# Designing a minibinder against a DUF2584 domain-containing protein

Our target was a DUF2584 domain-containing protein from the Terrabacteria group.

Here is the target sequence: MGMPCEVNSILKLKPTQGYPTALKPEHSYIGQKEGYRLFPIDVPIPLVDQAWMAHADVIITKLTWAEGVTHLEFKLARLYPSPFSVKG

And here is the binder we started from: SNDSDVAFNLYIIPLKPGVDIDELLKDFQELLKIKWKKARADARAKGEPFSFAAKEKVFRNIAEEISKEFGVIITIIPNPRIVVPQ

Computed backbone of the complex, before any changes:
């Protein structure tokens, strides 16, 4: 009945969704998530891999929504000294 | 309850036909950009973590504004099981 929309406070990506093979300063990366999603942009949020491990703060710089998919561009803000699990 | 990366599920229920969902999402995102930065800065100024509850207040405040602007009802269901850095 209502339209679903998902709000995320972390950026979790599988490799097929655009998880970067290497995180380098000054590089821009592209990712996608199924469904229409809202993210905090222009502020640091955790980048999380498919194993629920957070490796870095990233900044999402662009969001677009098309055909049931959220497309995003992001850049590295800060690598964590040690990755940590975001599942409690 | 599931292994979901979603902090909140929103359900947007139009009260009239012809609501422009694309414009609604754009406006929601613009408000989120502004209010998230402010709320994060406010928590930092108090020496407090930017908590899930503070984040929820941001989303609920935006949902209220968007509901009035577009003539919709927005239901918000939080998922507090995800632990995020401060």
């Amino acid at each position: 009945m209502g339209m679903p929309c998902e709000v995320n406070s972390i950026l979790k990506l599988k490799p097929t969704q655009g998880y970067p093979t290497a995180l380098k300063p000054e590089h821009s990366y592209i990712g996608q998530k199924e469904g229409y999603r809202l993210f905090p942009i222009d502020v640091p949020i955790p980048l999380v891999d498919q194993a629920w491990m957070a490796h870095a703060d990233v900044i999402i710089t662009k969001l677009t929504w098309a055909e049931g998919v959220t497309h995003l561009e992001f850049k590295l803000a800060r690598l964590y000294p040690s990755p940590f699990s975001v599942k409690g | 309850s599931n292994d979901s990366d979603v902090a909140f599920n929103l359900y947007i229920i139009p009260l009239k036909p012809g609501v422009d969902i694309d414009e609604l999402l754009k406006d929601f995102q613009e408000l989120l950009k502004i209010k998230w930065k402010k709320a994060r800065a406010d928590a930092r100024a108090k020496g407090e973590p930017f908590s899930f509850a503070a984040k929820e207040k941001v989303f609920r405040n935006i949902a209220e504004e968007i509901s009035k602007e577009f003539g919709v009802i927005i239901t918000i269901i939080p998922n507090p099981r995800i632990v995020v850095p401060q």

All structures and changes in binding came from a prediction model, and none was measured at the bench.

## The paired strand and the C-terminal loop

Let's begin in the binder's first strand, where L10→F left computed binding about the same. Both residues hydrogen-bonded backbone to backbone with target C5 and rested against C5 and V7. The ring reached no new partner, while binder I12 lost its packing on target M3. The starting sequence remained the parent, our best design so far.

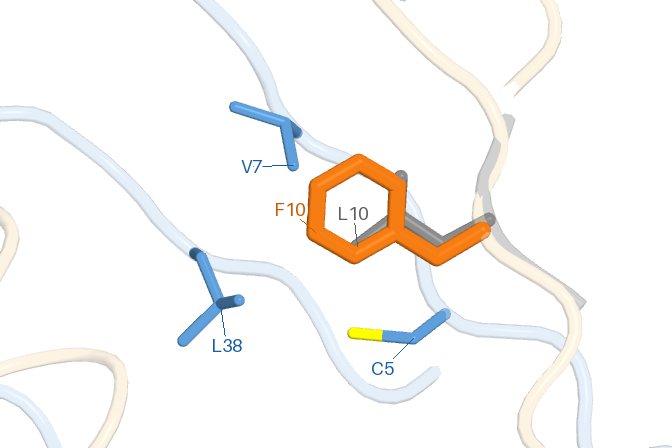
L10→F, with the old side chain in gray, the new one in orange, and target C5, V7 and L38 in blue. Only one of the repeated predictions is pictured each time, with dashes for its possible hydrogen bonds; only those that persist from model to model count as bonds in the text.

Next door, N9→Q gave a better predicted binder. Asparagine had only brushed target C5 and E6, whereas glutamine hydrogen-bonded to the backbone of C5. The two carry the same amide, so the extra methylene probably supplied the reach. This design became the parent.

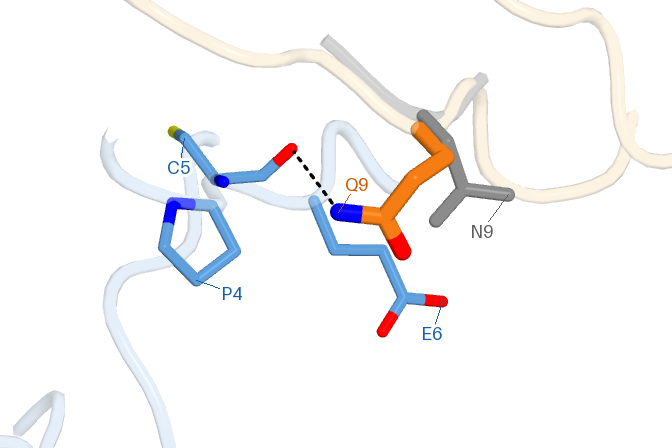
N9→Q beside target P4, C5 and E6.

Out in the binder's C-terminal loop, V83→A made little difference to the prediction. Valine had grazed target K87 and G88, and alanine grazed V86, so there was apparently little packing to lose. We kept valine.

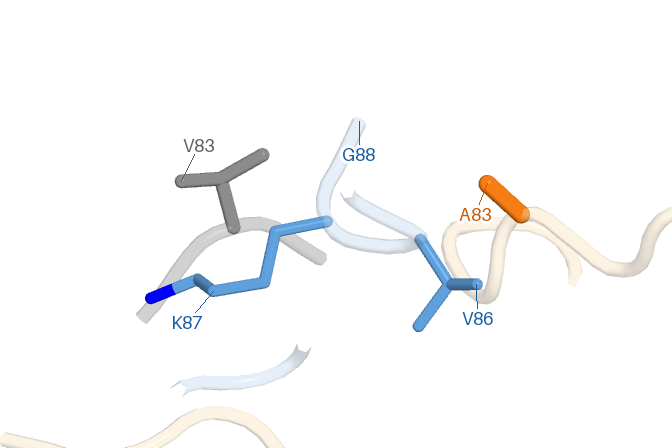
V83→A near target V86, K87 and G88, with the old binder laid onto the new pose.

Back on the strand, I13→E came out level with the parent. Isoleucine had leaned on target G2, while glutamate hardly reached M1 and G2, and some packing elsewhere disappeared. The position seemed to tolerate a charge, but the substitution was not retained.

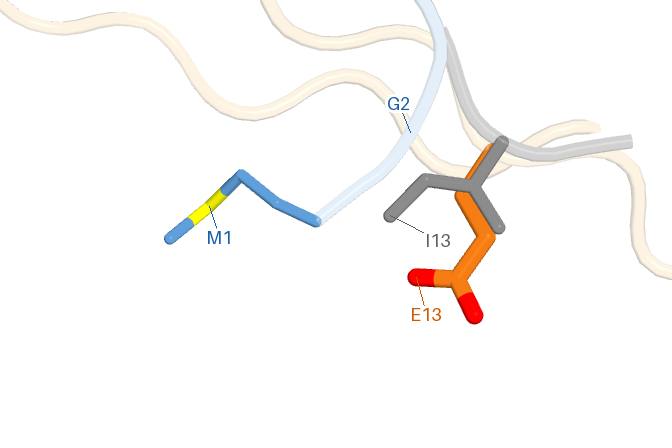
I13→E beside target M1 and G2.

## The loops, the strand and the first helix

The next design combined D3→L in the N-terminal loop with D22→L in the first helix, and computed binding went up. Neither aspartate had held a steady contact. Now L3 lay against target W52 and K87, and L22 against target Y36. Leucine suits aromatic faces and the hydrocarbon stem of lysine, which may explain the gain, though we cannot credit either substitution alone. Both went forward.

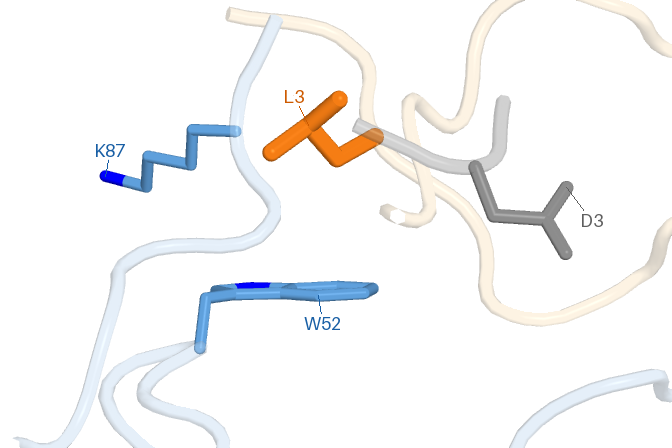
D3→L near target W52 and K87, with the old binder laid onto the new pose.

With F8→L in the strand, the prediction was essentially unchanged. Leucine preserved the backbone hydrogen bond to target V7 but lost the ring's packing there. Binder L3 also left its partners, while binder V6 and N79 gained hydrogen bonds to target S9 and E6, respectively. Those shifts may have cancelled out, and F8 stayed.

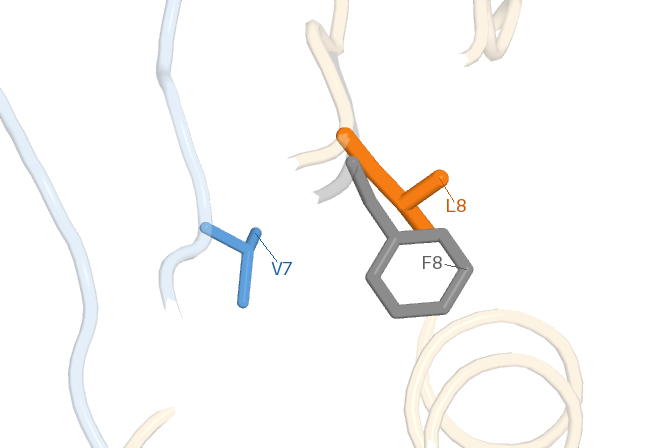
F8→L next to target V7.

What about L25→P, in the first helix? It was a far poorer predicted binder, and was dropped. Leucine had sat against target Y36 and W65. Proline kept only W65, and binder Q29, a turn away, lost its packing against target L63 and W65. Proline lacks the backbone NH that a helix uses for hydrogen bonding, so local distortion probably compounded the loss of leucine.

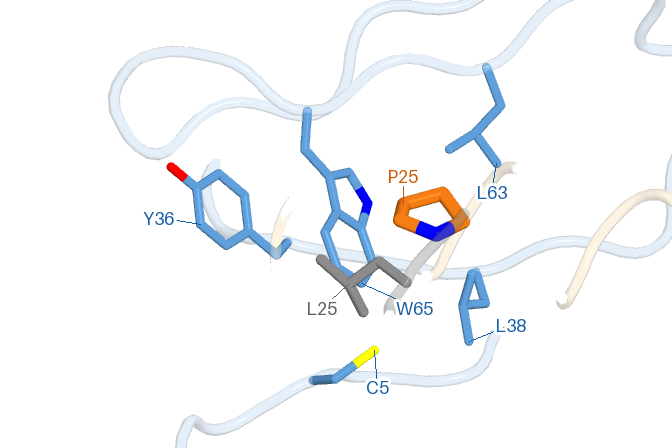
L25→P among target C5, Y36, L38, L63 and W65.

In the C-terminal loop, V83→L came out ahead in the prediction and joined the parent. Valine had by now been resting on target G88, and leucine met V86 instead. A longer hydrophobic side chain suits a valine neighbor, although that exchange alone did not establish the cause.

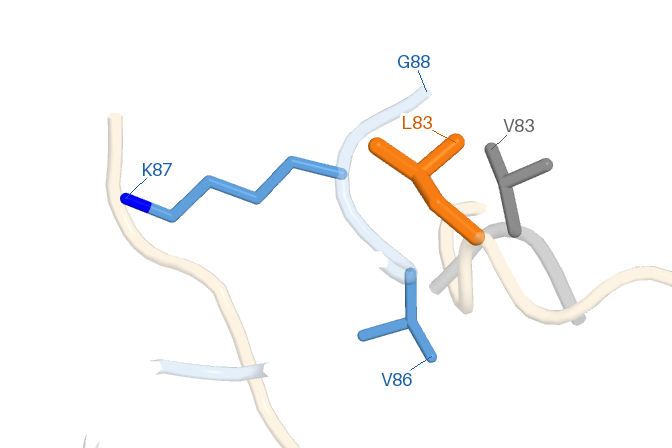
V83→L beside target V86, K87 and G88.

On the first helix, L32→N was expected to hurt binding. Leucine had only skimmed target L38, F39 and P40, and asparagine actually added a hydrogen bond to the F39 backbone. But notice how nonpolar those neighbors are. Stripping water from an amide there may have cost more than the bond repaid. Leucine stayed.

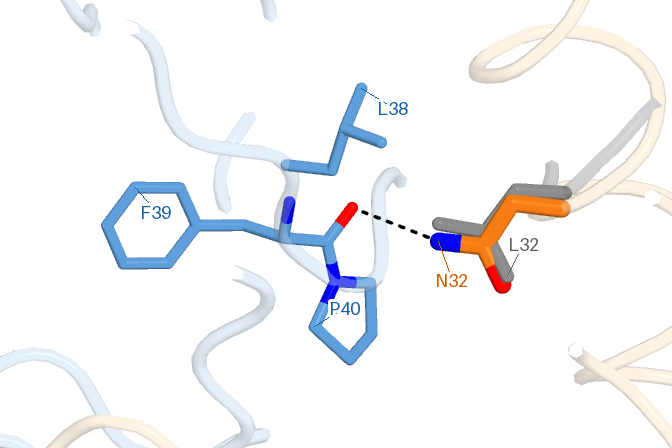
L32→N facing target L38, F39 and P40.

The strand substitution I12→S was inferior by the score. Isoleucine had both packed against target M3 and paired with its backbone. Serine made only glancing contact with M1, G2 and M3, and the binder shifted on the target. A bulky, β-branched side chain probably helped hold this end of the strand in place, and the parent kept it.

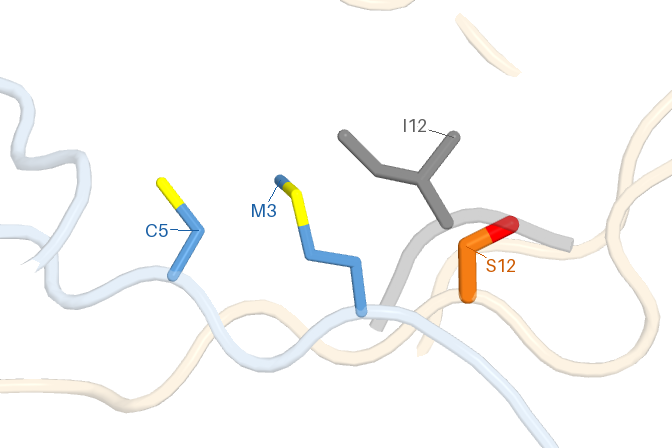
I12→S near target M3 and C5.

With K33→N in the first helix, computed binding went down. Both residues touched target I41, but only lysine formed a salt bridge with target D42. The short, neutral amide could not replace that charge pair, the likeliest reason for the decline. K33 remained.

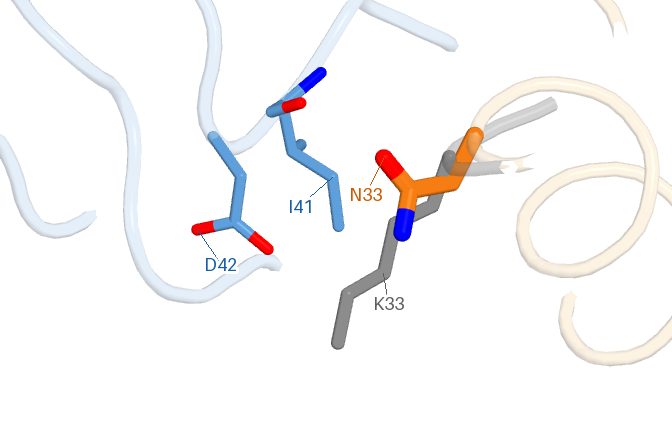
K33→N beside target I41 and D42.

## The C-terminal loop and the start of the strand

L83→W, in the loop, roughly tied with the parent and was not adopted. Leucine's contact with target V86 vanished, and tryptophan found no steady partner. That should make us cautious: if the V86 contact could go at no clear cost, it did not readily explain leucine's earlier gain.

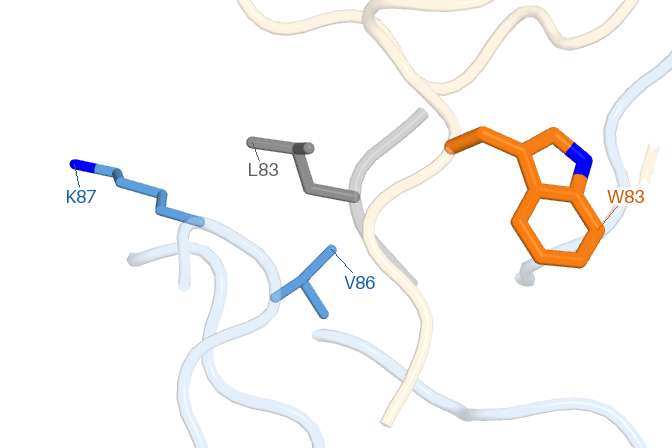
L83→W near target V86 and K87.

At the start of the strand, A7→S came out behind in the prediction. Alanine had paired with the backbone of target V7, and serine traded that for a hydrogen bond to target N8. The neighboring binder loop also changed partners, with L3 leaving target W52 and K87. Perhaps the hydroxyl encouraged a competing arrangement. We stayed with alanine.

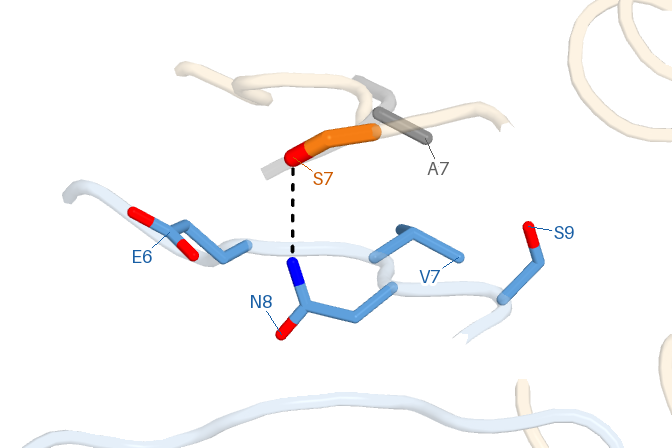
A7→S alongside target E6, V7, N8 and S9.

Then F8→L came up again, now in the parent carrying L83, and gave a poorer predicted binder. As before, the backbone bond to target V7 survived and the packing did not. This time the extra hydrogen bonds from binder V6 and N79 did not appear, and the contacts that formed instead may have compensated less well. The same substitution thus ranked differently in a different parent, and F8 was kept.

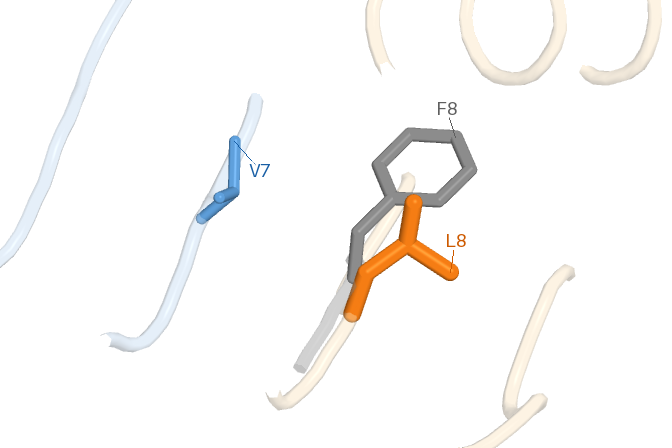
F8→L beside target V7.

## The two helices

In the first helix, Q29→I had no clear effect on computed binding. Isoleucine gave up glutamine's hydrogen bond to the target F39 backbone but still nestled among L38, I41, L63 and W65. Filling that hydrophobic patch seemed to matter more than keeping the bond. The parent was unchanged.

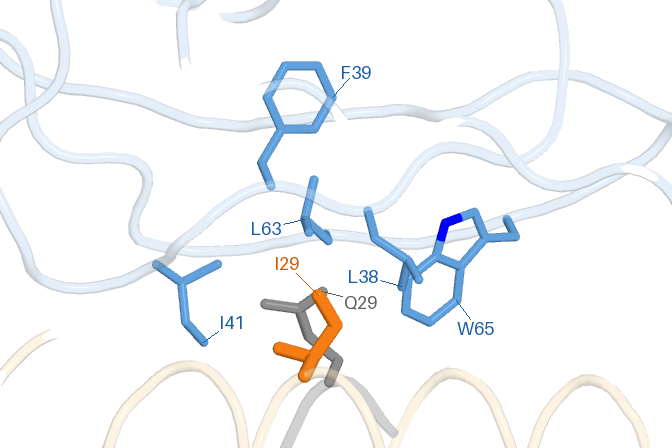
Q29→I among target L38, F39, I41, L63 and W65.

Over in the second helix, F59→V was superior by the score and was carried forward. Both side chains touched target V7, so the differences lay elsewhere. Binder Q9 gained packing on target E6, and binder L32 on target L38 and F39, while some other contacts were lost. The smaller residue may have let the binder settle differently, but the contacts gave no firm explanation.

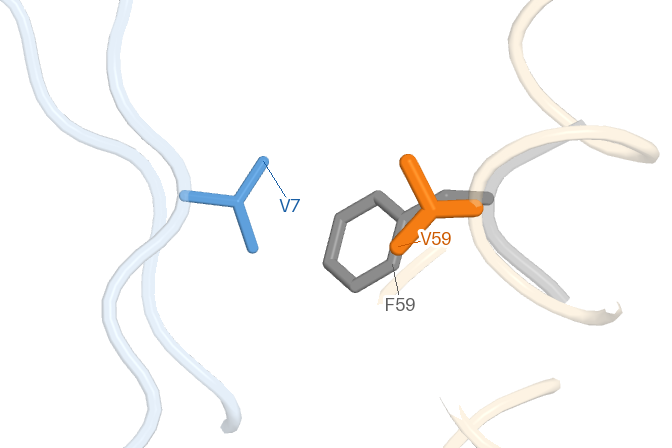
F59→V next to target V7.

L22→Q, in the first helix, was predicted neither to help nor to hurt. Leucine's packing against target Y36 gave way to a hydrogen bond with the target W65 backbone. Either interaction seemed to serve, and leucine stayed.

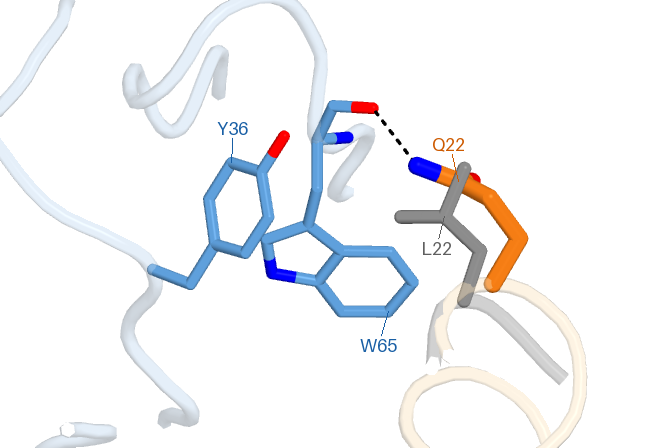
L22→Q near target Y36 and W65.

## The whole interface

The best design in the series carried D3→L, N9→Q, D22→L, F59→V and V83→L. It was a far better predicted binder than the start, with a confidently modelled interface.

Here is its sequence: SNLSDVAFQLYIIPLKPGVDILELLKDFQELLKIKWKKARADARAKGEPFSFAAKEKVVRNIAEEISKEFGVIITIIPNPRILVPQ

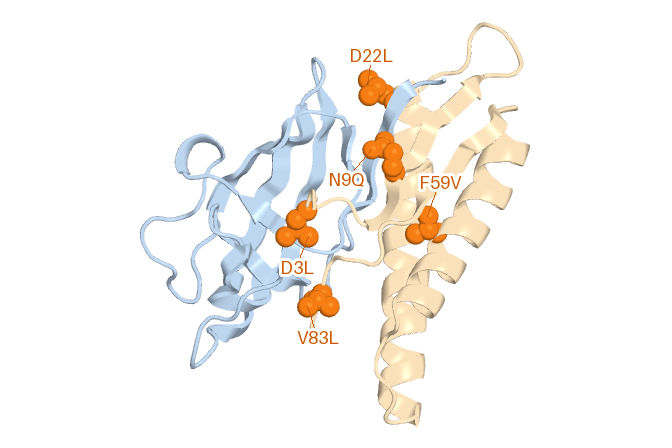
The final complex, with the target in pale blue, the binder in pale orange, and side chains that differ from the start as orange spheres.

So what did this target want? The predictions favored a binder strand paired with the backbone of target M3, C5 and V7. That strand did best with small alanine at 7, an aromatic ring at 8, glutamine's long amide at 9 and a bulky hydrophobe at 12. Either leucine or phenylalanine served at 10.

Along the binder's first helix, they favored leucine at 25 against target Y36 and W65, a nonpolar residue at 32 by target L38 and F39, and a positive charge at 33 opposite target D42. Glutamine or isoleucine could fill position 29. In the second helix, valine was preferred to phenylalanine at 59.

Leucines at binder positions 3 and 22 were favored as a pair, though 22 also accepted glutamine, and leucine ranked above valine at 83 for unclear reasons. Binder D5 formed salt bridges with target K33 and R37 in both the starting and final models, but was never varied.

Above all, the predictions argued against proline at helix position 25. They also disfavored short polar side chains at 7, 12, 32 and 33, even where these brought a new hydrogen bond.